User: The target is 5-formyltetrahydrofolate cyclo-ligase from Candidatus Atribacteria bacterium 4572_76.

Target sequence: MNKEEIRRKILKKRLSLSSEDIRDKSRQVFLSLTKTIEYINSQNIMSYVATRSEVQTEELIKISIKMGKNIFVPIILPECHNLAPSKIFDFDNELEKGKKGILEPKREYYRLF

Starting minibinder sequence: RPSFLLIVPVSDLGPESRTVDEAVSLFRERDGFDLPPELKRIAERASRSPLPRFFESPDDDMGLIVIRVR

The predicted pose of the binder on its target:
Amino acid sequence: MNKEEIRRKILKKRLSLSSEDIRDKSRQVFLSLTKTIEYINSQNIMSYVATRSEVQTEELIKISIKMGKNIFVPIILPECHNLAPSKIFDFDNELEKGKKGILEPKREYYRLF
Amino acid sequence: RPSFLLIVPVSDLGPESRTVDEAVSLFRERDGFDLPPELKRIAERASRSPLPRFFESPDDDMGLIVIRVR
């Protein structure tokens, strides 16, 4: 089976996943990642904030902050429309729903590195 | 010099899609974003790392890529 056939099969399966499936599968990815020496020893992490059926990253972000790691999420810089890392300290209080319902940092919490 | 782990979504991950360039291409293609210069610099530095690391769900239908940037 070539790459295109595999990709098409995976995409079809992904579109059929329930919210519970996404959450459970995301937790398994999270557990697998957080056991690695690369993650344990990292001090700085740039992570996306998940949407739709992506691997959910909320738990990863929250746990990483709790462990004292520096966590950055992407923002769009207003003047140049470039993506930049912004440091966050509190997932629940510093993020808000953007135009497409995707969580992004509130402007008052933009912290450029 | 700070080091980073860069985490990138790869929602249609196949076992052969494990390079920084492939992750960047998939991210750009899926989300419609062109990578900004600052994130491109981070990804380009990461491409000189020994190995990106893929983390996949059971049945390989969900995943993300972790890249170490020095």

All structures and binding effects discussed here are predicted by computer, not measured.

Binder L26, in the first helix, only grazes target R7. How would you describe the impact of L26E on binding?

Model: Negligible, most likely. The glutamate finds no steady partner, although the backbone of binder V10 gains a hydrogen bond to target R14. Position 26 seems too peripheral for the charge to help, and the starting design remains the parent sequence.

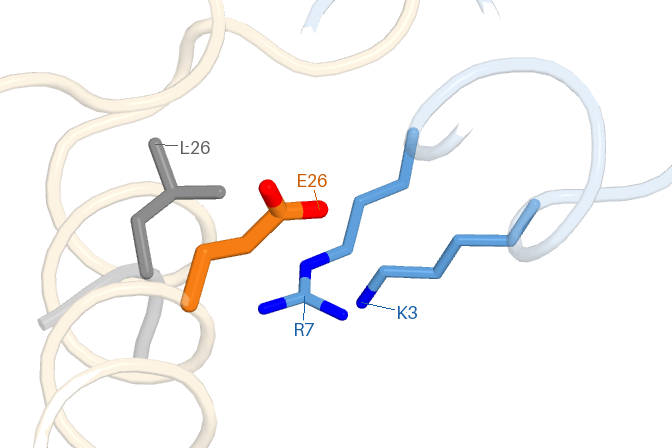
L26E near target K3 and R7, with the old side chain gray, the new one orange and target residues blue. In every panel, a dashed line is a polar contact in that particular model; a bond that most other predictions lack is treated as absent in the text.

User: Binder D12 brushes target R7, I10 and R14, while binder M62 nestles among target L17, I22, K25, E54 and V55. Does the D12E+M62R variant bind better or worse than the parent sequence?

Model: Worse; predicted binding drops. The variant cannot be placed reliably on the target, so its contacts are unknown. Arginine may be a poor match for methionine's partly hydrophobic site, but the two mutations cannot be judged separately. Neither is kept.

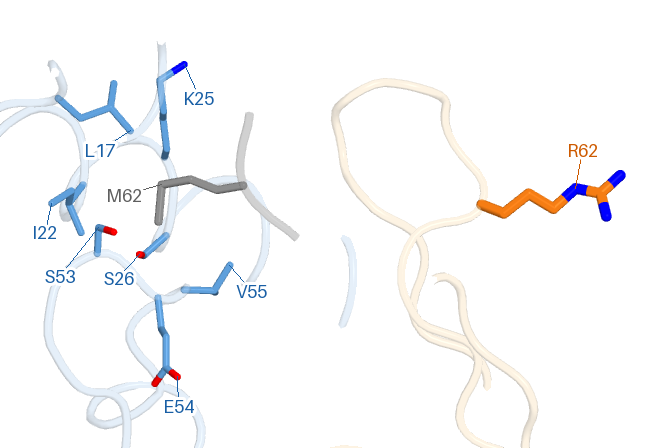
M62R, with the variant laid onto the earlier pose, among target L17, I22, K25, E54 and V55.

User: In the binder's loops, L13 lightly touches target I10, and F33 has no steady contact. What does L13P+F33G do to the strength of the complex?

Model: It is predicted to strengthen it. Binder P13 rests against target I10, and binder G33 skims target I76 and H81. Binder F27 also gains packing with target P74 and L83, as does binder R30 with target Y48. A stiffer loop at one site and a freer one at the other may help seat the first helix, though neither mutation can be credited alone. This variant becomes the parent sequence.

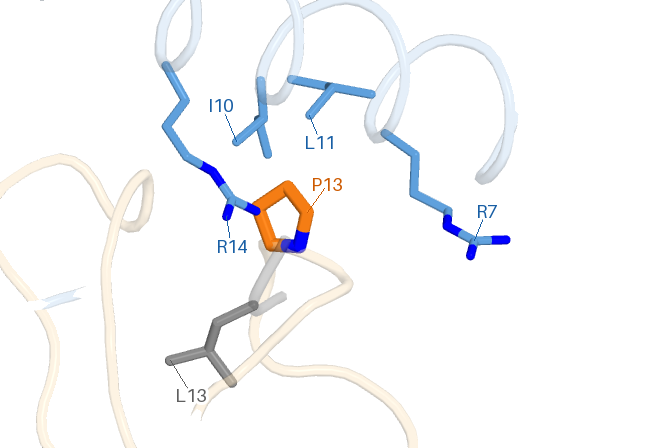
L13P beside target R7, I10, L11 and R14.

User: Binder F55, in the second strand, lies against target S32, L33 and T36. What impact does F55I have on binding?

Model: Most likely a negligible one. Isoleucine keeps target S32 and L33 and trades T36 for V29, suggesting that this surface accepts either hydrophobic shape. The parent sequence keeps F55.

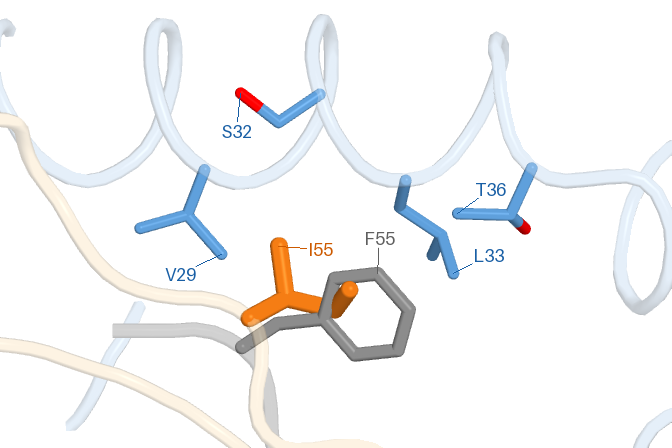
F55I against target V29, S32, L33 and T36.

User: Binder P9, in the first strand, sits against target Y48, and binder D12 now forms a salt bridge with target R7. I'm deciding whether to order P9R+D12E. Does it bind better or worse than the parent sequence?

Model: Worse; binding is expected to fall. Binder R9 retains target Y48, forms a salt bridge with target E54 and hydrogen bonds to the backbone of target V49. However, binder E12 loses the bridge to target R7, and binder F4, F27 and R30 lose packing with target M46, P74 and Y48, respectively. Those losses may outweigh the new polar contacts. The pair is dropped, with neither mutation singled out.

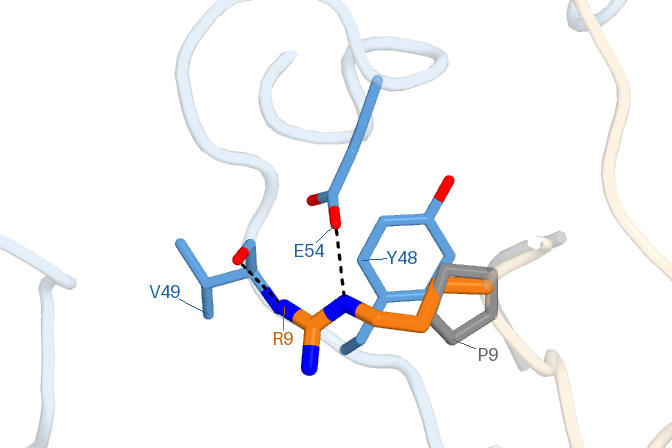
P9R beside target Y48, V49 and E54.

User: Binder loop residue D34 makes backbone-to-backbone hydrogen bonds with target H81 and L83. What does D34E do to the strength of the complex?

Model: Nothing notable is predicted. Glutamate preserves those bonds and adds contact with target N82, while binder D61 reaches target K13. The backbone probably does the main work here, so a similar side chain matters little. D34 stays.

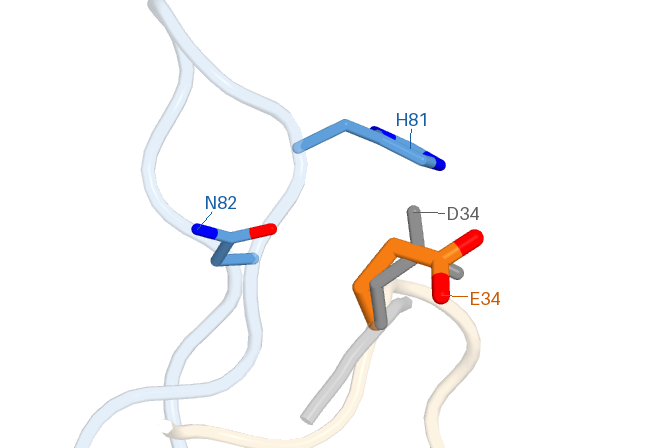
D34E next to target H81 and N82.

User: Binder I7, in the first strand, contacts target I45, S47 and Y48 and pairs its backbone with target M46. How would you describe the impact of I7Q?

Model: Strongly negative, most likely. No dependable bound arrangement emerges. A plausible reason is that a polar amide is costly to bury where the strands meet, whereas isoleucine is hydrophobic and favors strand geometry. The parent sequence retains I7.

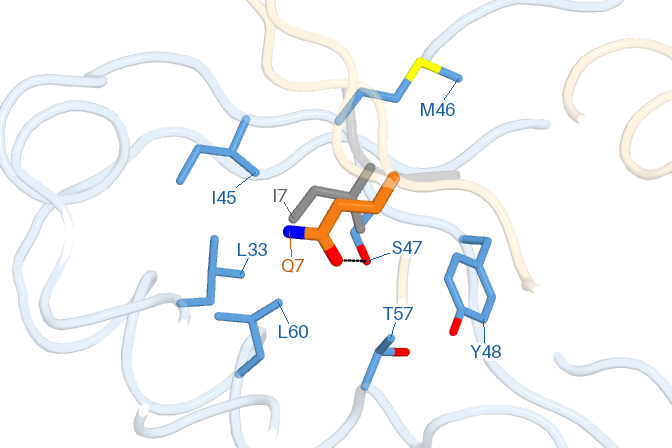
I7Q among target I45, M46, S47, Y48 and L60.

User: Binder P9 leans on target Y48. Does P9F bind better or worse than the parent sequence?

Model: Worse; modelled binding drops, and the variant's position on the target is uncertain. The aromatic ring may be too bulky, or the strand may depend on proline's constrained backbone. P9 stays.

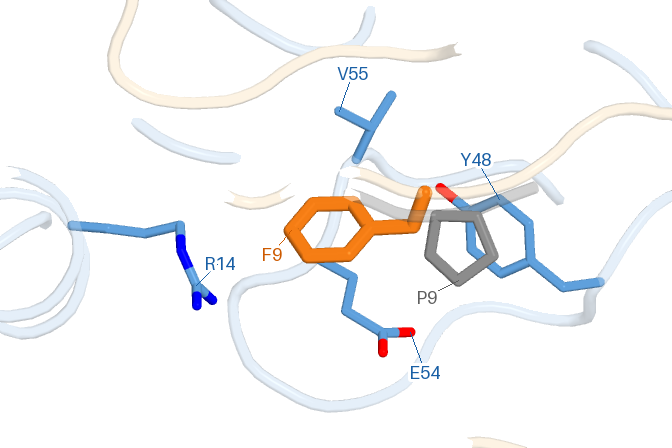
P9F near target R14, Y48, E54 and V55.

User: Binder F55 covers target S32, L33 and T36, and binder G63, in the third strand, just reaches target V55. What does F55I+G63P do to the complex?

Model: It is predicted to weaken it, so the pair is dropped. Binder I55 again meets target V29, S32 and L33, and binder P63 only grazes target V55. Since F55I alone is about neutral, G63P is the likelier cause. The contacts don't explain the decline, but proline may strain a backbone shape that glycine allows.

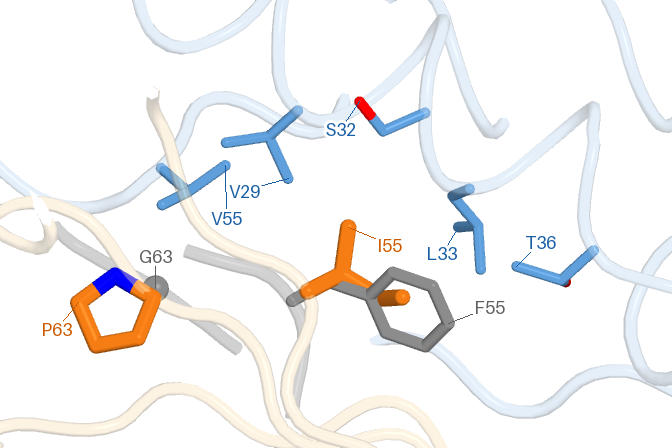
F55I+G63P with target V29, S32, L33, T36 and V55.

User: Binder L6, in the first strand, rests on target M46. What is the impact of L6K on binding?

Model: Negative, most likely. Lysine hardly engages target M46, and the binder shifts. Despite some new contacts, binder F4, P13 and F27 lose their packing with target F113, I10 and P74, respectively. A charge beside the hydrophobic methionine probably unsettles the fit, and L6 is kept.

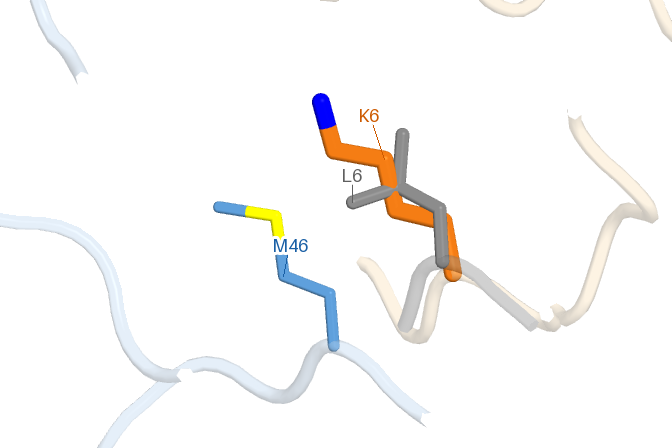
L6K beside target M46.

User: Binder loop residue P36 sits against target L83. If I order P36S, should I expect better or worse binding than the parent sequence?

Model: Better; predicted binding improves. Serine pairs its backbone with that of target L83, adds a side-chain hydrogen bond to the same backbone and contacts target A84. In the second helix, binder E38 now meets target F113, and binder L39 meets target M46 and L83. Proline lacks a backbone NH, so replacing it probably permits the pairing. P36S joins the parent sequence.

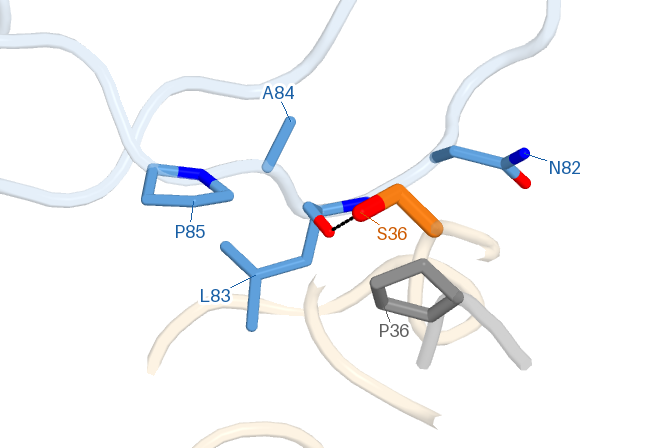
P36S alongside target N82, L83, A84 and P85.

User: Binder L6 contacts target M46, and binder E56, in the second strand, brushes target V29. What does L6I+E56N do to the strength of the complex?

Model: Nothing notable, by the prediction. Binder I6 touches target M46 more lightly, and binder N56 still only brushes target V29. Unlike lysine, isoleucine keeps position 6 hydrophobic, which may explain the tolerance. The parent sequence is unchanged.

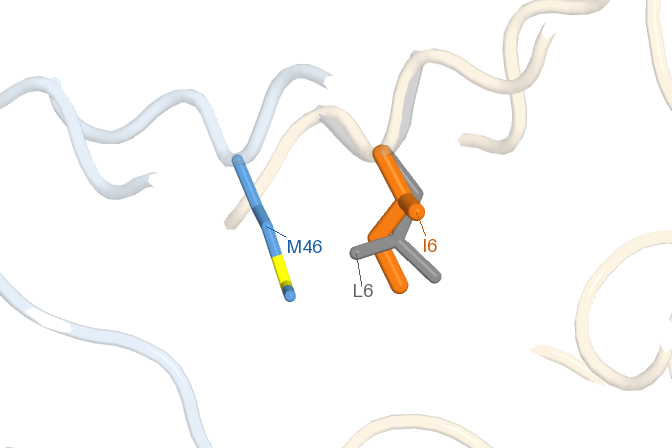
L6I beside target M46.

User: Binder D31, in the first helix, now lies against target P74 and L83. How would you describe the impact of D31M?

Model: Positive, most likely. Methionine keeps both contacts and extends to target I102, while binder P9 gains packing with target E54. The patch around the methionine is nonpolar, so a flexible hydrophobic side chain probably suits it better than a carboxylate that must shed water. D31M is carried forward.

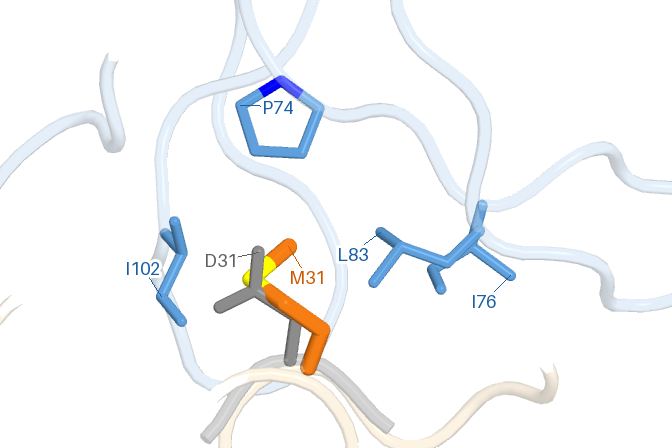
D31M among target P74, I76, L83 and I102.

User: Binder P9 contacts target Y48 and E54, and binder loop residue D59 forms a salt bridge with target K13. Does P9L+D59Y bind better or worse than the parent sequence?

Model: Far worse; computed binding drops sharply. Binder L9 adds target V55, and binder Y59 trades the salt bridge for contacts with target R14, L17, K25, S53, E54 and V55. Yet binder L6 loses target M46, and binder I7 loses its packing and backbone pairing with target Y48. Disturbing the first strand may cost more than the new contacts repay. Either mutation could be responsible, and neither is kept.

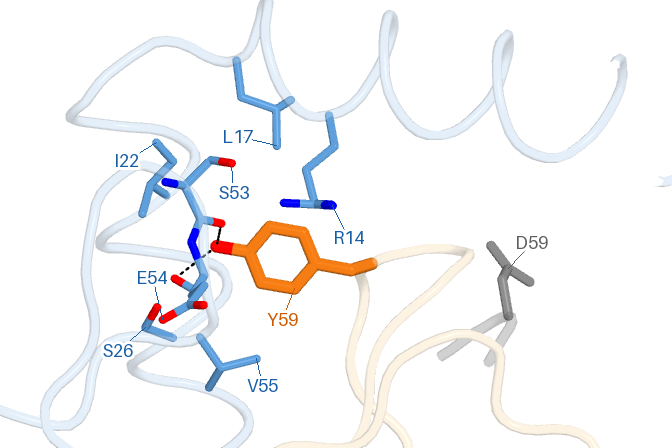
D59Y, with the old binder laid onto the new pose, near target R14, L17, S53, E54 and V55.

User: Binder R53, in the second strand, forms a salt bridge with target E38. What does R53Q do to the strength of the complex?

Model: Nothing notable is expected. Glutamine scarcely reaches target E38, while the backbone of binder D61 gains a hydrogen bond to target R14. The bridge appears dispensable, but the variant does not replace the parent sequence.

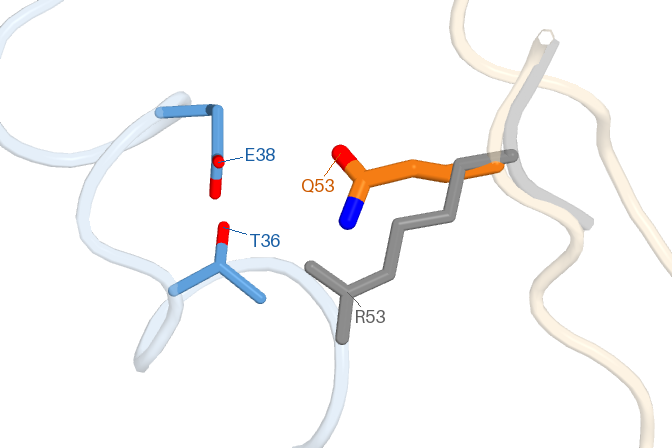
R53Q near target T36 and E38.

User: Binder R30 forms a salt bridge with target E54, hydrogen bonds with target V49 and K100, and touches target I102. Binder V66, in the third strand, rests on target L33. What is the impact of R30G+V66M?

Model: Strongly negative, most likely. Binder G30 has no steady contact, while binder M66 keeps target L33 and adds target E38. Binder I7 loses its packing with target I45 and its backbone pairing with target Y48. Glycine plausibly removes an anchor and loosens the first helix, though V66M may contribute to the decline. Both are discarded.

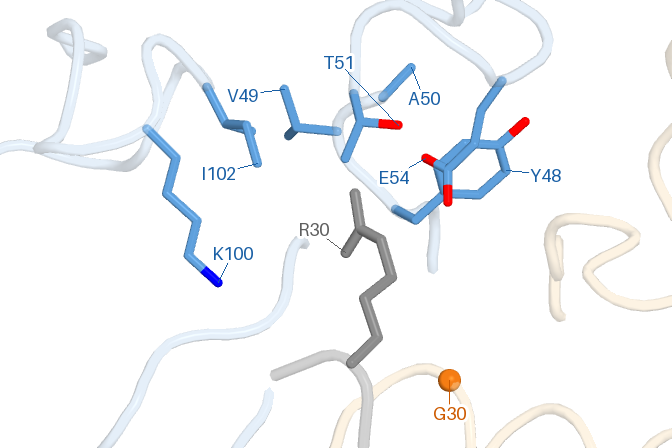
R30G near target Y48, V49, E54, K100 and I102.

User: Binder S36 hydrogen bonds to target L83 through both backbone and side chain and touches target A84. Binder R53 bridges to target E38. Does S36G+R53Q bind better or worse than the parent sequence?

Model: Better; binding is predicted to improve. Binder G36 keeps just the backbone pairing with target L83, and binder Q53 grazes target E38. Binder R30 gains packing with target E54, and binder E38 with target P85. As R53Q alone is about neutral, S36G probably drives the gain, perhaps by letting the loop settle while retaining the NH that proline lacks. Both mutations enter the parent sequence.

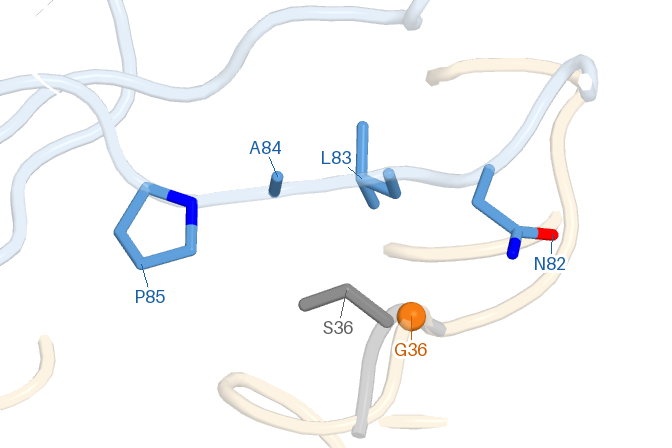
S36G alongside target N82, L83, A84 and P85.

User: Binder loop residue S17 has no lasting contact with the target. What does S17E do to the strength of the complex?

Model: Nothing notable is predicted. Glutamate finds no partner either, probably because it sits too far away. Binder P13 and E29 lose contacts with target R7 and K100, respectively, at little apparent cost. S17 stays.

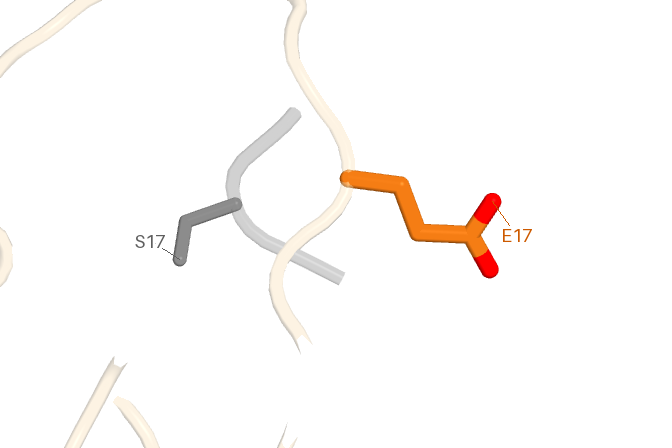
S17E, with no target residue close enough to be drawn.

User: Which design is best overall, and what does this target want from a binder?

Model: The best carries L13P+D31M+F33G+P36G+R53Q relative to the start. It is predicted to bind far better, with a confidently modelled interface.

Final sequence: RPSFLLIVPVSDPGPESRTVDEAVSLFRERMGGDLGPELKRIAERASRSPLPQFFESPDDDMGLIVIRVR

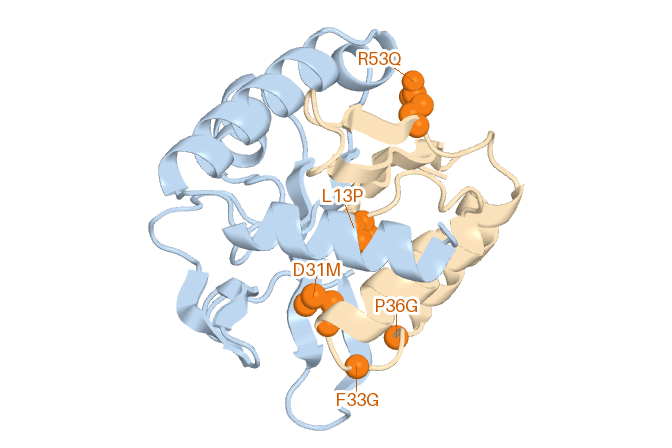
The whole final complex, with the target pale blue, the binder pale orange and side chains that differ from the start as orange spheres.

The predictions favor a binder strand whose L5 and I7 pair with the backbone along target N44, M46 and Y48, with hydrophobic side chains at binder positions 6 and 7 and proline at 9. Binder F55, M62, L64 and V66 supply further nonpolar packing, and isoleucine also serves at 55.

In the binder's first helix, they favor keeping R30 against target E54 and placing methionine at 31 against target P74 and L83. The following loop bonds to target H81 and L83 through its backbone, with glycine preferred to serine, and serine to proline, at binder position 36. Binder P13 and G33 are favored as a pair, while the mutations at 17, 26, 34 and 53 matter little alone.

The predictions argue against polar or charged residues at binder positions 6 and 7, bulky ones at 9 and probably proline at 63. Less certainly, because these mutations come only in pairs, they also disfavor glycine at 30 and arginine at 62. Extra contacts appear to be a poor trade when they cost the binder its strand pairing with the target.